The target is a DUF1857-domain-containing protein from the leotiomyceta, a group of fungi, and the sequence used here may be just one domain of it. The binder is a nanobody, numbered sequentially along its chain rather than by an antibody scheme.

Target: MVTFNFAYTAPINPPGASPVLTPAQVWTGLQYKVRRAEKFVPVITACEVISEELPASRADGQHVITRRATFAEGAGPKGGGTIVEVCRLYAPCRIDFGQEDGTTVGNYVSVGLAGELMMTYVFEWRVEGVVEGSERARELEGGYVKMAKMAVEGSIDTIRKIVKGEIAMD

Starting nanobody: QVQLVESGGGLVQAEGSLRLSCLVSGDVDFYLAIGWYRQAPGKQREFVARINFLGDIGYADSVRGRFTISKDNSKKTLYLQMGSLQPEDTAVYYCRLIARDDYWGQGTQVTVSS

The site on the target combines a helical stretch from Arg136 to Asp157, which carries Tyr144, Met147 and Met150, with two loops: one holding Pro42 and Val43, and a glycine-rich one from Ala72 to Gly79. Every structure and binding change described here is computed, not measured in a lab. Each trial makes substitutions in the best design so far, initially the starting nanobody.

The first trial combines F30I, L32A and L54D. In CDR1, Phe30 rests against the target's Lys146, Met147 and Met150, and Leu32 against its Pro42, Val43 and Met150. In CDR2, Leu54 touches the target's Leu140 and Tyr144 and makes a backbone hydrogen bond to its Arg136. The variant shows far poorer predicted binding, with no reliable placement on the target. Losing so much nonpolar surface could be the cause, but no single substitution can be blamed.

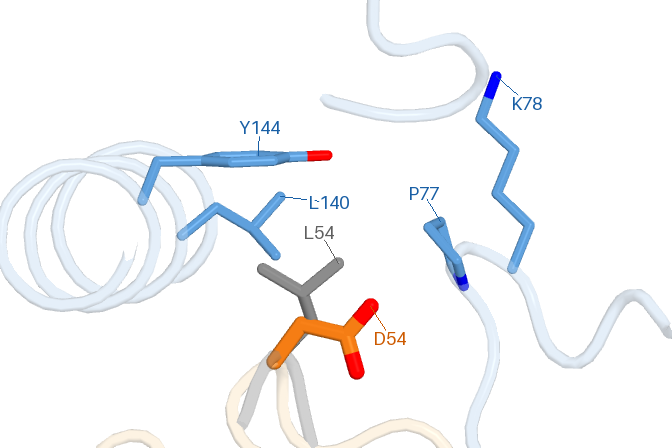
L54D overlaid on the earlier pose near the target's Leu140 and Tyr144, with the old side chain gray, the new one orange and target residues blue. Each close-up shows one of several predicted models, with close polar atoms joined by dashes; a bond that most other predictions lack is treated as absent in the text.

Next come L54I, D56E and R100P. Alongside Leu54 in CDR2, Asp56 hydrogen-bonds to the backbone of the target's Lys78. Arg100, in CDR3, touches the target's Met150 and Gly154 and forms a salt bridge with its Asp157. According to the prediction, these make the binder much worse at holding the target, and its position becomes uncertain. Proline cannot form that salt bridge and constrains the backbone, making it a plausible suspect.

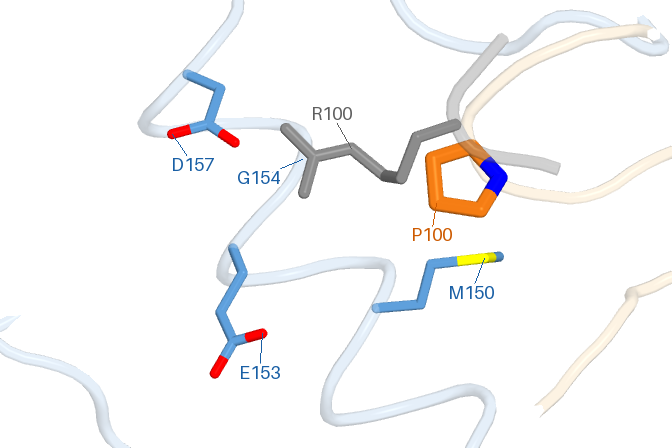
R100P beside the target's Met150, Glu153, Gly154 and Asp157.

F30N, L32E and R50Y change both CDR1 hydrophobes and CDR2's Arg50, which lies against the target's Gly74 and Ala75. Predicted binding comes out about equal to that of the best design so far, which is retained. Asn30 still reaches the target's Lys146 and Met150, Glu32 meets Val43 and Met147, and Tyr50 touches Gly74 and Gly79. The framework's Tyr37 gains a hydrogen bond to the backbone of the target's Glu73, while Asp56 loses its own to Lys78. Gains along the glycine-rich loop may offset the losses.

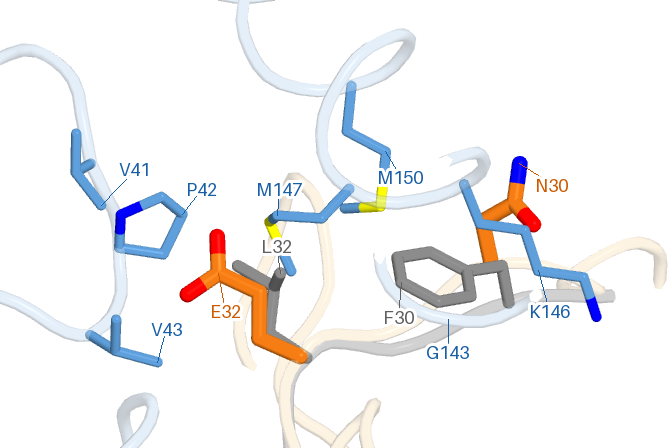
L32E and F30N near the target's Pro42, Val43, Lys146, Met147 and Met150.

F30L alone swaps the ring lying on the target's Lys146, Met147 and Met150 for a branched aliphatic side chain. This binder is predicted to grip the target worse, and no dependable pose emerges. Being hydrophobic is apparently not enough here; a flat ring may fit the methionines better.

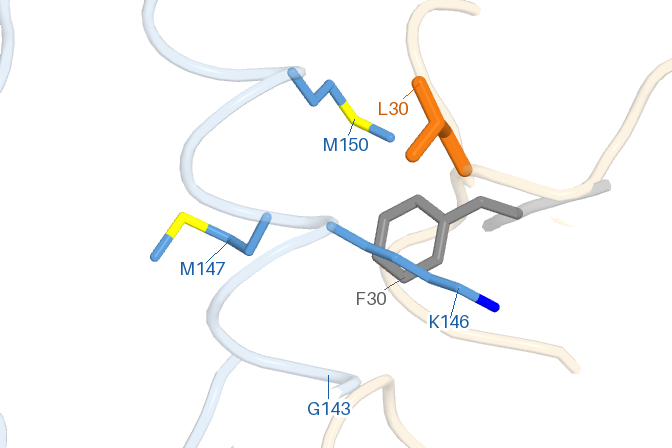
F30L beside the target's Gly143, Lys146, Met147 and Met150.

A99V enlarges a CDR3 residue that only grazes the target's Pro42 and Met150. Grafting it onto the best design so far greatly loosens the predicted grip and leaves the binding mode unresolved. Valine branches right beside the backbone, so it may crowd this spot or reshape the loop.

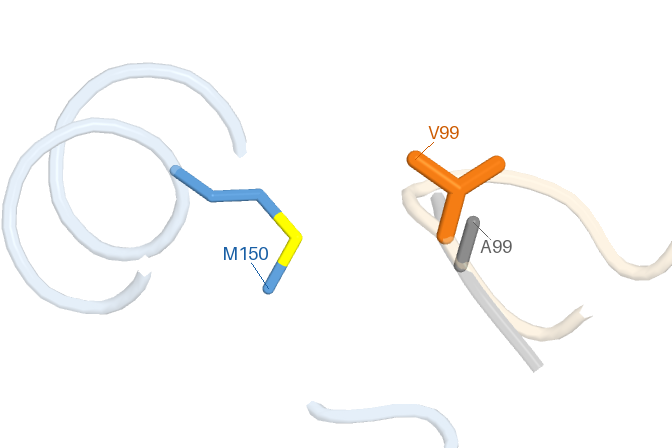
A99V next to the target's Met150.

F30G removes the side chain covering the target's Lys146, Met147 and Met150. It severely impairs predicted binding, and the nanobody finds no clear position. Glycine probably leaves the methionines exposed while making CDR1 more flexible.

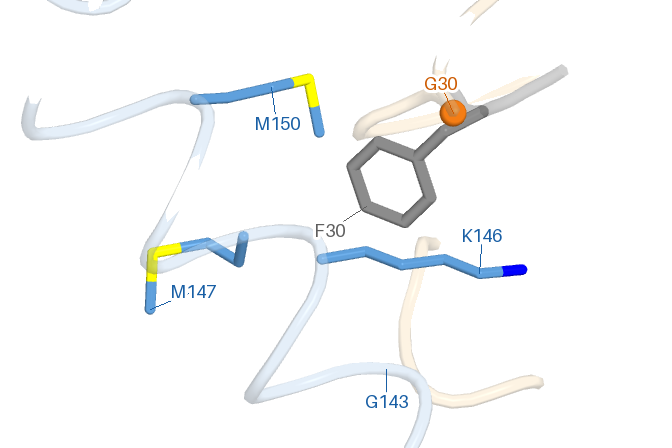
F30G facing the target's Gly143, Lys146, Met147 and Met150.

N52S, D56N and I57T all fall in CDR2. Asn52 and Asp56 hydrogen-bond to the target's backbone at Gly76 and Lys78 respectively, while Ile57 has no lasting contact. The variant shows better predicted binding and becomes the best design so far. Ser52 and Thr57 brush the target's Gly74, Asn56 rests on its Gly79, and the framework's Arg64 gains a salt bridge with its Glu73. Small, neutral polar residues may let CDR2 settle better against this loop, though the credit belongs to the set.

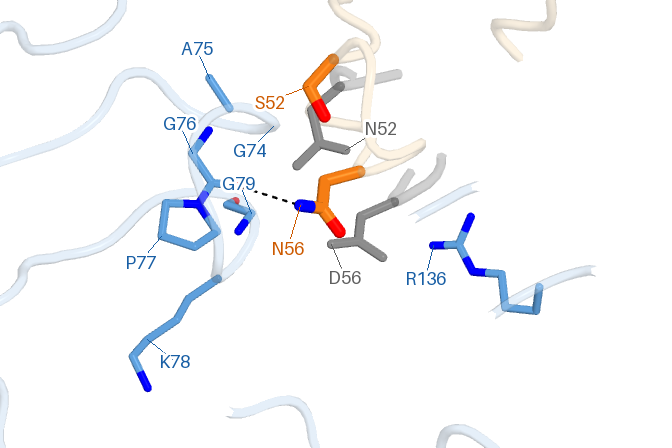
D56N and N52S along the target's loop from Gly74 to Gly79.

F30I is now tried by itself, again replacing the ring on the target's Lys146, Met147 and Met150. According to the prediction, it makes the binder far worse at holding the target, with no trustworthy pose. Like leucine, isoleucine seems a poor stand-in for the ring's shape.

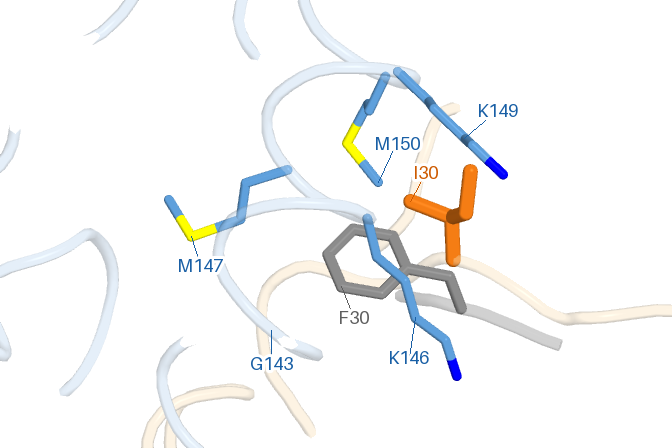
F30I near the target's Lys146, Met147 and Met150.

D29Y alters the neighboring CDR1 residue, whose backbone hydrogen-bonds to the target's Lys146. Predicted binding comes out weaker than for the best design so far, and the pose shifts. Tyr29 makes no lasting contact, the binder's Tyr31 moves onto both methionines in place of Phe30, and Leu32 leaves the target's Pro42. Asp29 may therefore help keep CDR1 aligned.

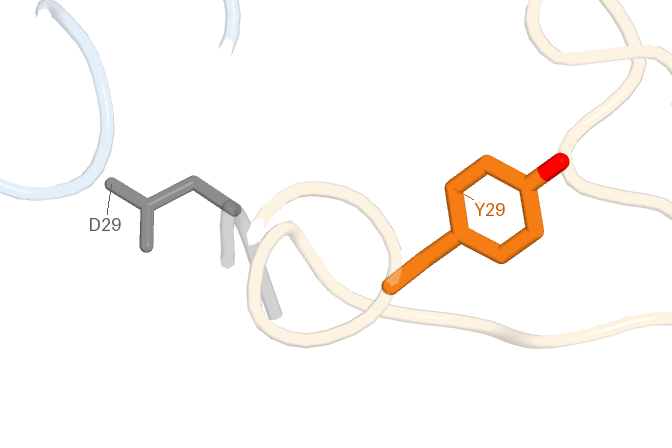
D29Y, with the old binder overlaid on the new pose and no target residue close enough to draw.

F30W, R50F and L54M are tried together. Phe30 covers the methionines, Arg50 now only skims the target's Ala72 to Ala75, and Leu54 bonds through its backbone to the target's Arg136. This binder is predicted to grip the target far worse and cannot be placed with confidence. Tryptophan may be too bulky, but the other substitutions could equally be responsible.

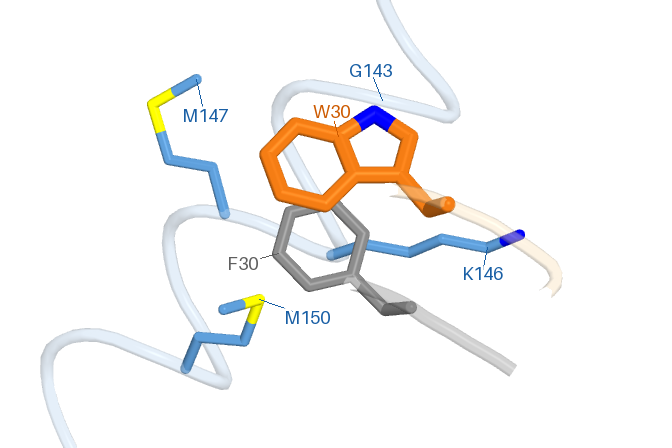
F30W beside the target's Gly143, Lys146, Met147 and Met150.

F30L returns with R50I and R100S. Besides Phe30's ring and Arg50's light loop contact, this replaces an arginine that lies along the target's helix and pairs with its Asp157. Grafting the set onto the best design so far sharply loosens the predicted grip, leaving no settled pose. F30L was unfavorable alone, and losing the salt bridge may add to the cost.

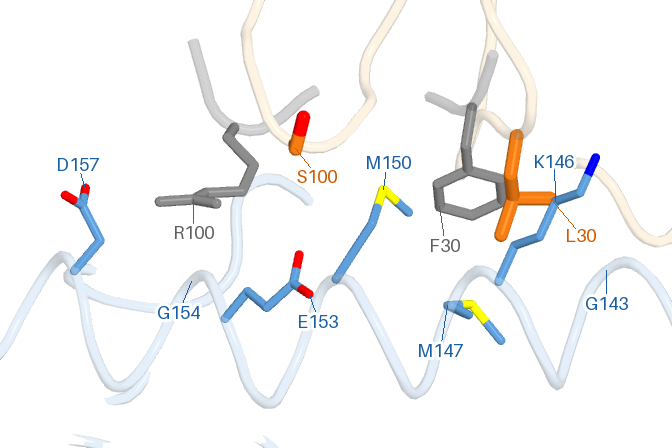
F30L and R100S along the target's helix, including Met147, Met150, Glu153 and Asp157.

D101R reverses the charge of a CDR3 residue in faint contact with the target's Lys161. It improves predicted binding and is carried forward. Arg101 has no persistent target contact, so the contacts don't explain the gain. An effect on overall charge or loop shape is possible.

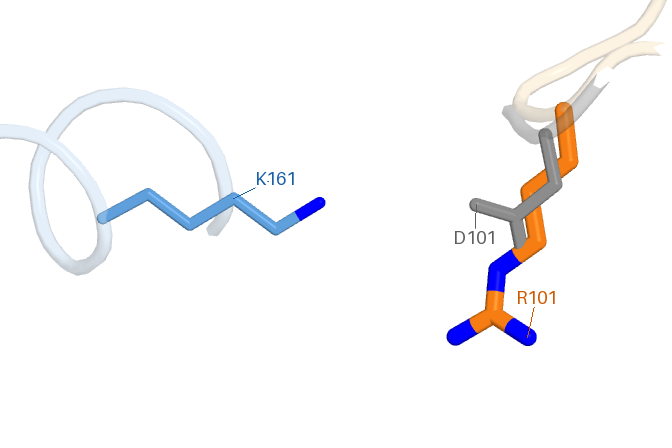
D101R near the target's Lys161.

F30N, S52T and A99T touch all three CDRs. Phe30 sits on the target's helix, Ser52 now shares a backbone-to-backbone hydrogen bond with the target's Gly74, and Ala99 grazes its Pro42 and Met150. The variant shows much poorer predicted binding and no reliable pose. Threonine at 99 branches as valine does, which may matter. Asn30 was tolerated earlier, but with different partners.

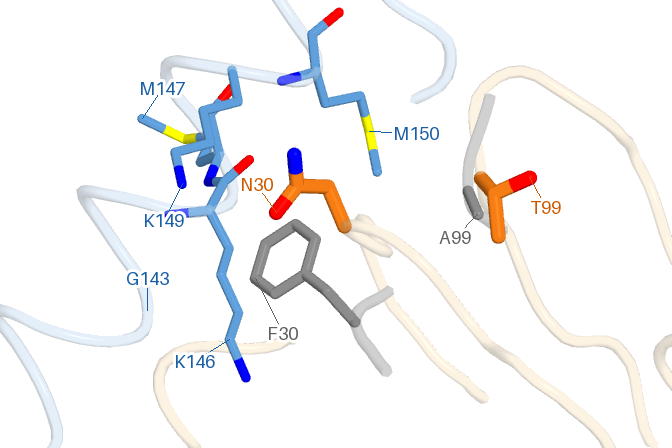
F30N and A99T overlaid on the earlier pose near the target's Lys146, Met147 and Met150.

In D29N, G58L and A99V, the outgoing Asp29 bonds through its backbone to the target's Lys146, CDR2's Gly58 skims its Glu73 and Gly74, and Ala99 lies near its Met150. According to the prediction, the trio makes the binder far worse at holding the target, with its placement unclear. A99V did this alone, so little can be learned about the other two.

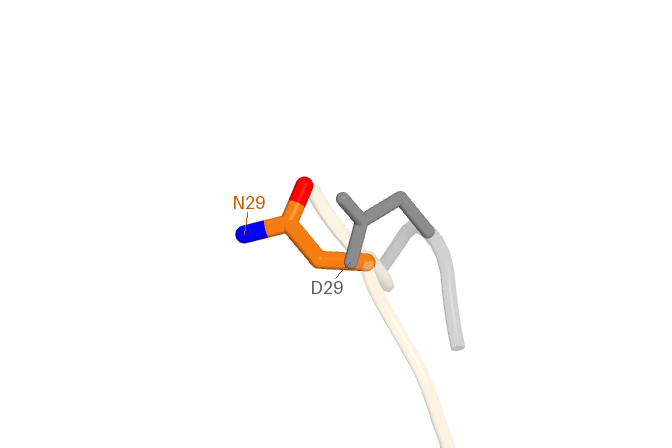
D29N overlaid on the earlier pose, with no target residue close enough to draw.

V28I, L54E and D102S come next. Val28 in CDR1 and Asp102 in CDR3 have no regular target contact, while Leu54 touches the target's Tyr144 and bonds to its Arg136. Predicted binding comes out stronger, making this the best design so far. Glu54 keeps both contacts and also reaches the target's Leu140, and Arg100's salt bridge, by now with Glu153, returns to Asp157. Glutamate's methylenes can lie against nonpolar neighbors and its charge may suit nearby Arg136, although Ile28 and Ser102 could contribute without touching the target.

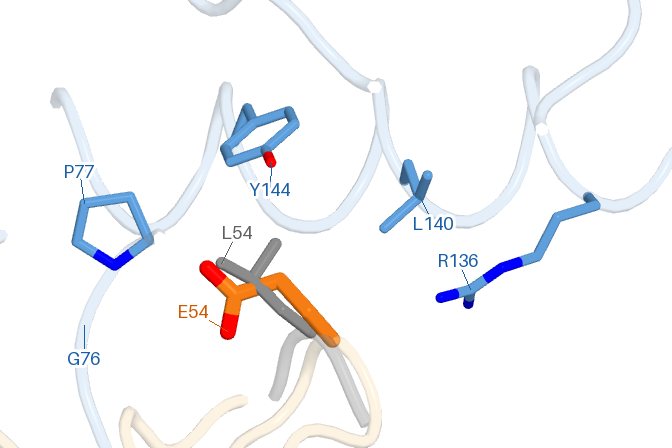
L54E among the target's Pro77, Arg136, Leu140 and Tyr144.

F53W, T57I and A99S change CDR2's Phe53, which nestles against the target's Gly143, Tyr144 and Met147, along with the lightly engaged Thr57 and Ala99. This binder is predicted to grip the target about the same and is not kept. Trp53 extends to the target's Leu140 just as Glu54 loses it, perhaps an even trade. Ile57 and Ser99 stay in slight contact.

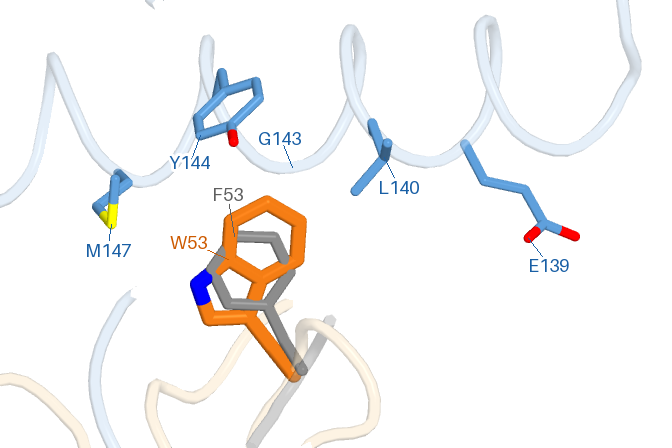
F53W against the target's Leu140, Gly143, Tyr144 and Met147.

E54P, N56D and A99P replace Glu54, which bonds to the target's Arg136, Asn56, which now bonds to the backbone of its Gly76, and the small Ala99. Grafting them onto the best design so far drastically loosens the predicted grip, and no clear pose remains. Two prolines may distort the loops, and aspartate lacks asparagine's side-chain hydrogen-bond donor.

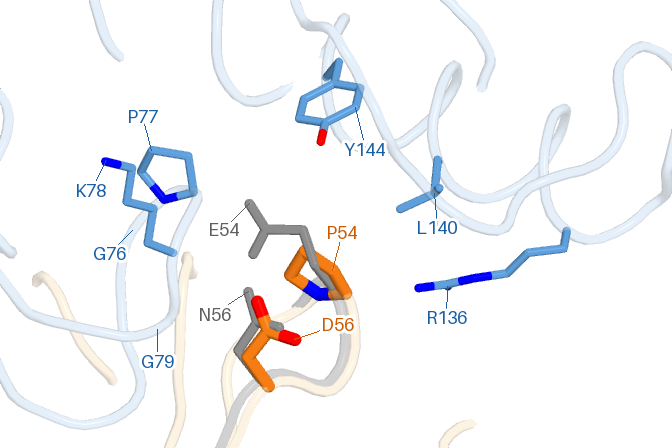
E54P and N56D overlaid on the earlier pose near the target's Gly76, Lys78, Arg136 and Tyr144.

The best design overall carries V28I, N52S, L54E, D56N, I57T, D101R and D102S. Its modelled interface is confident, and its predicted binding is far better than the starting nanobody's.

Final nanobody: QVQLVESGGGLVQAEGSLRLSCLVSGDIDFYLAIGWYRQAPGKQREFVARISFEGNTGYADSVRGRFTISKDNSKKTLYLQMGSLQPEDTAVYYCRLIARRSYWGQGTQVTVSS

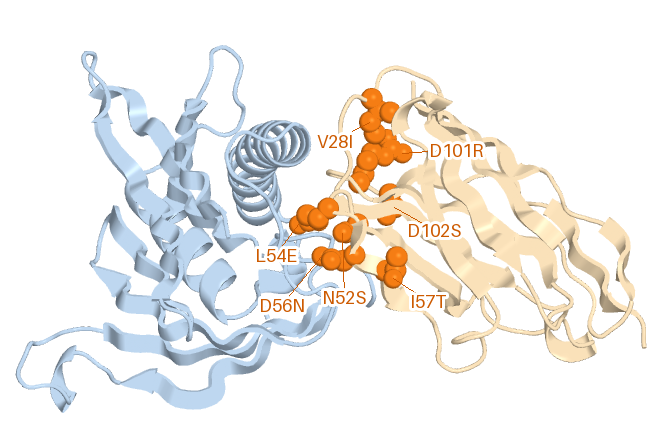
The final complex, with the target pale blue, the binder pale orange and side chains that differ from the start as orange spheres.

For this target, the predictions favor nonpolar cover over Met147, Met150, Pro42 and Val43, supplied by the binder's Phe30, Leu32 and Ile98, with an aromatic at 53 against the target's Tyr144. Phenylalanine is the safest choice at 30: leucine, isoleucine and glycine each fare worse alone, and asparagine is tolerated only alongside L32E and R50Y. Along the glycine-rich loop, they favor small, neutral polar residues, with the binder's Ser52 and Asn56 hydrogen-bonding to the target's backbone. Around the edges, the preferred design has Glu54 near the target's Arg136, Arg100 paired with its Asp157, and arginine in place of aspartate at 101.

The predictions also favor keeping position 99 small, as alanine or serine, and they argue against valine there and tyrosine at 29. Prolines in CDR2 and CDR3 look risky too, though they were only tried alongside other substitutions.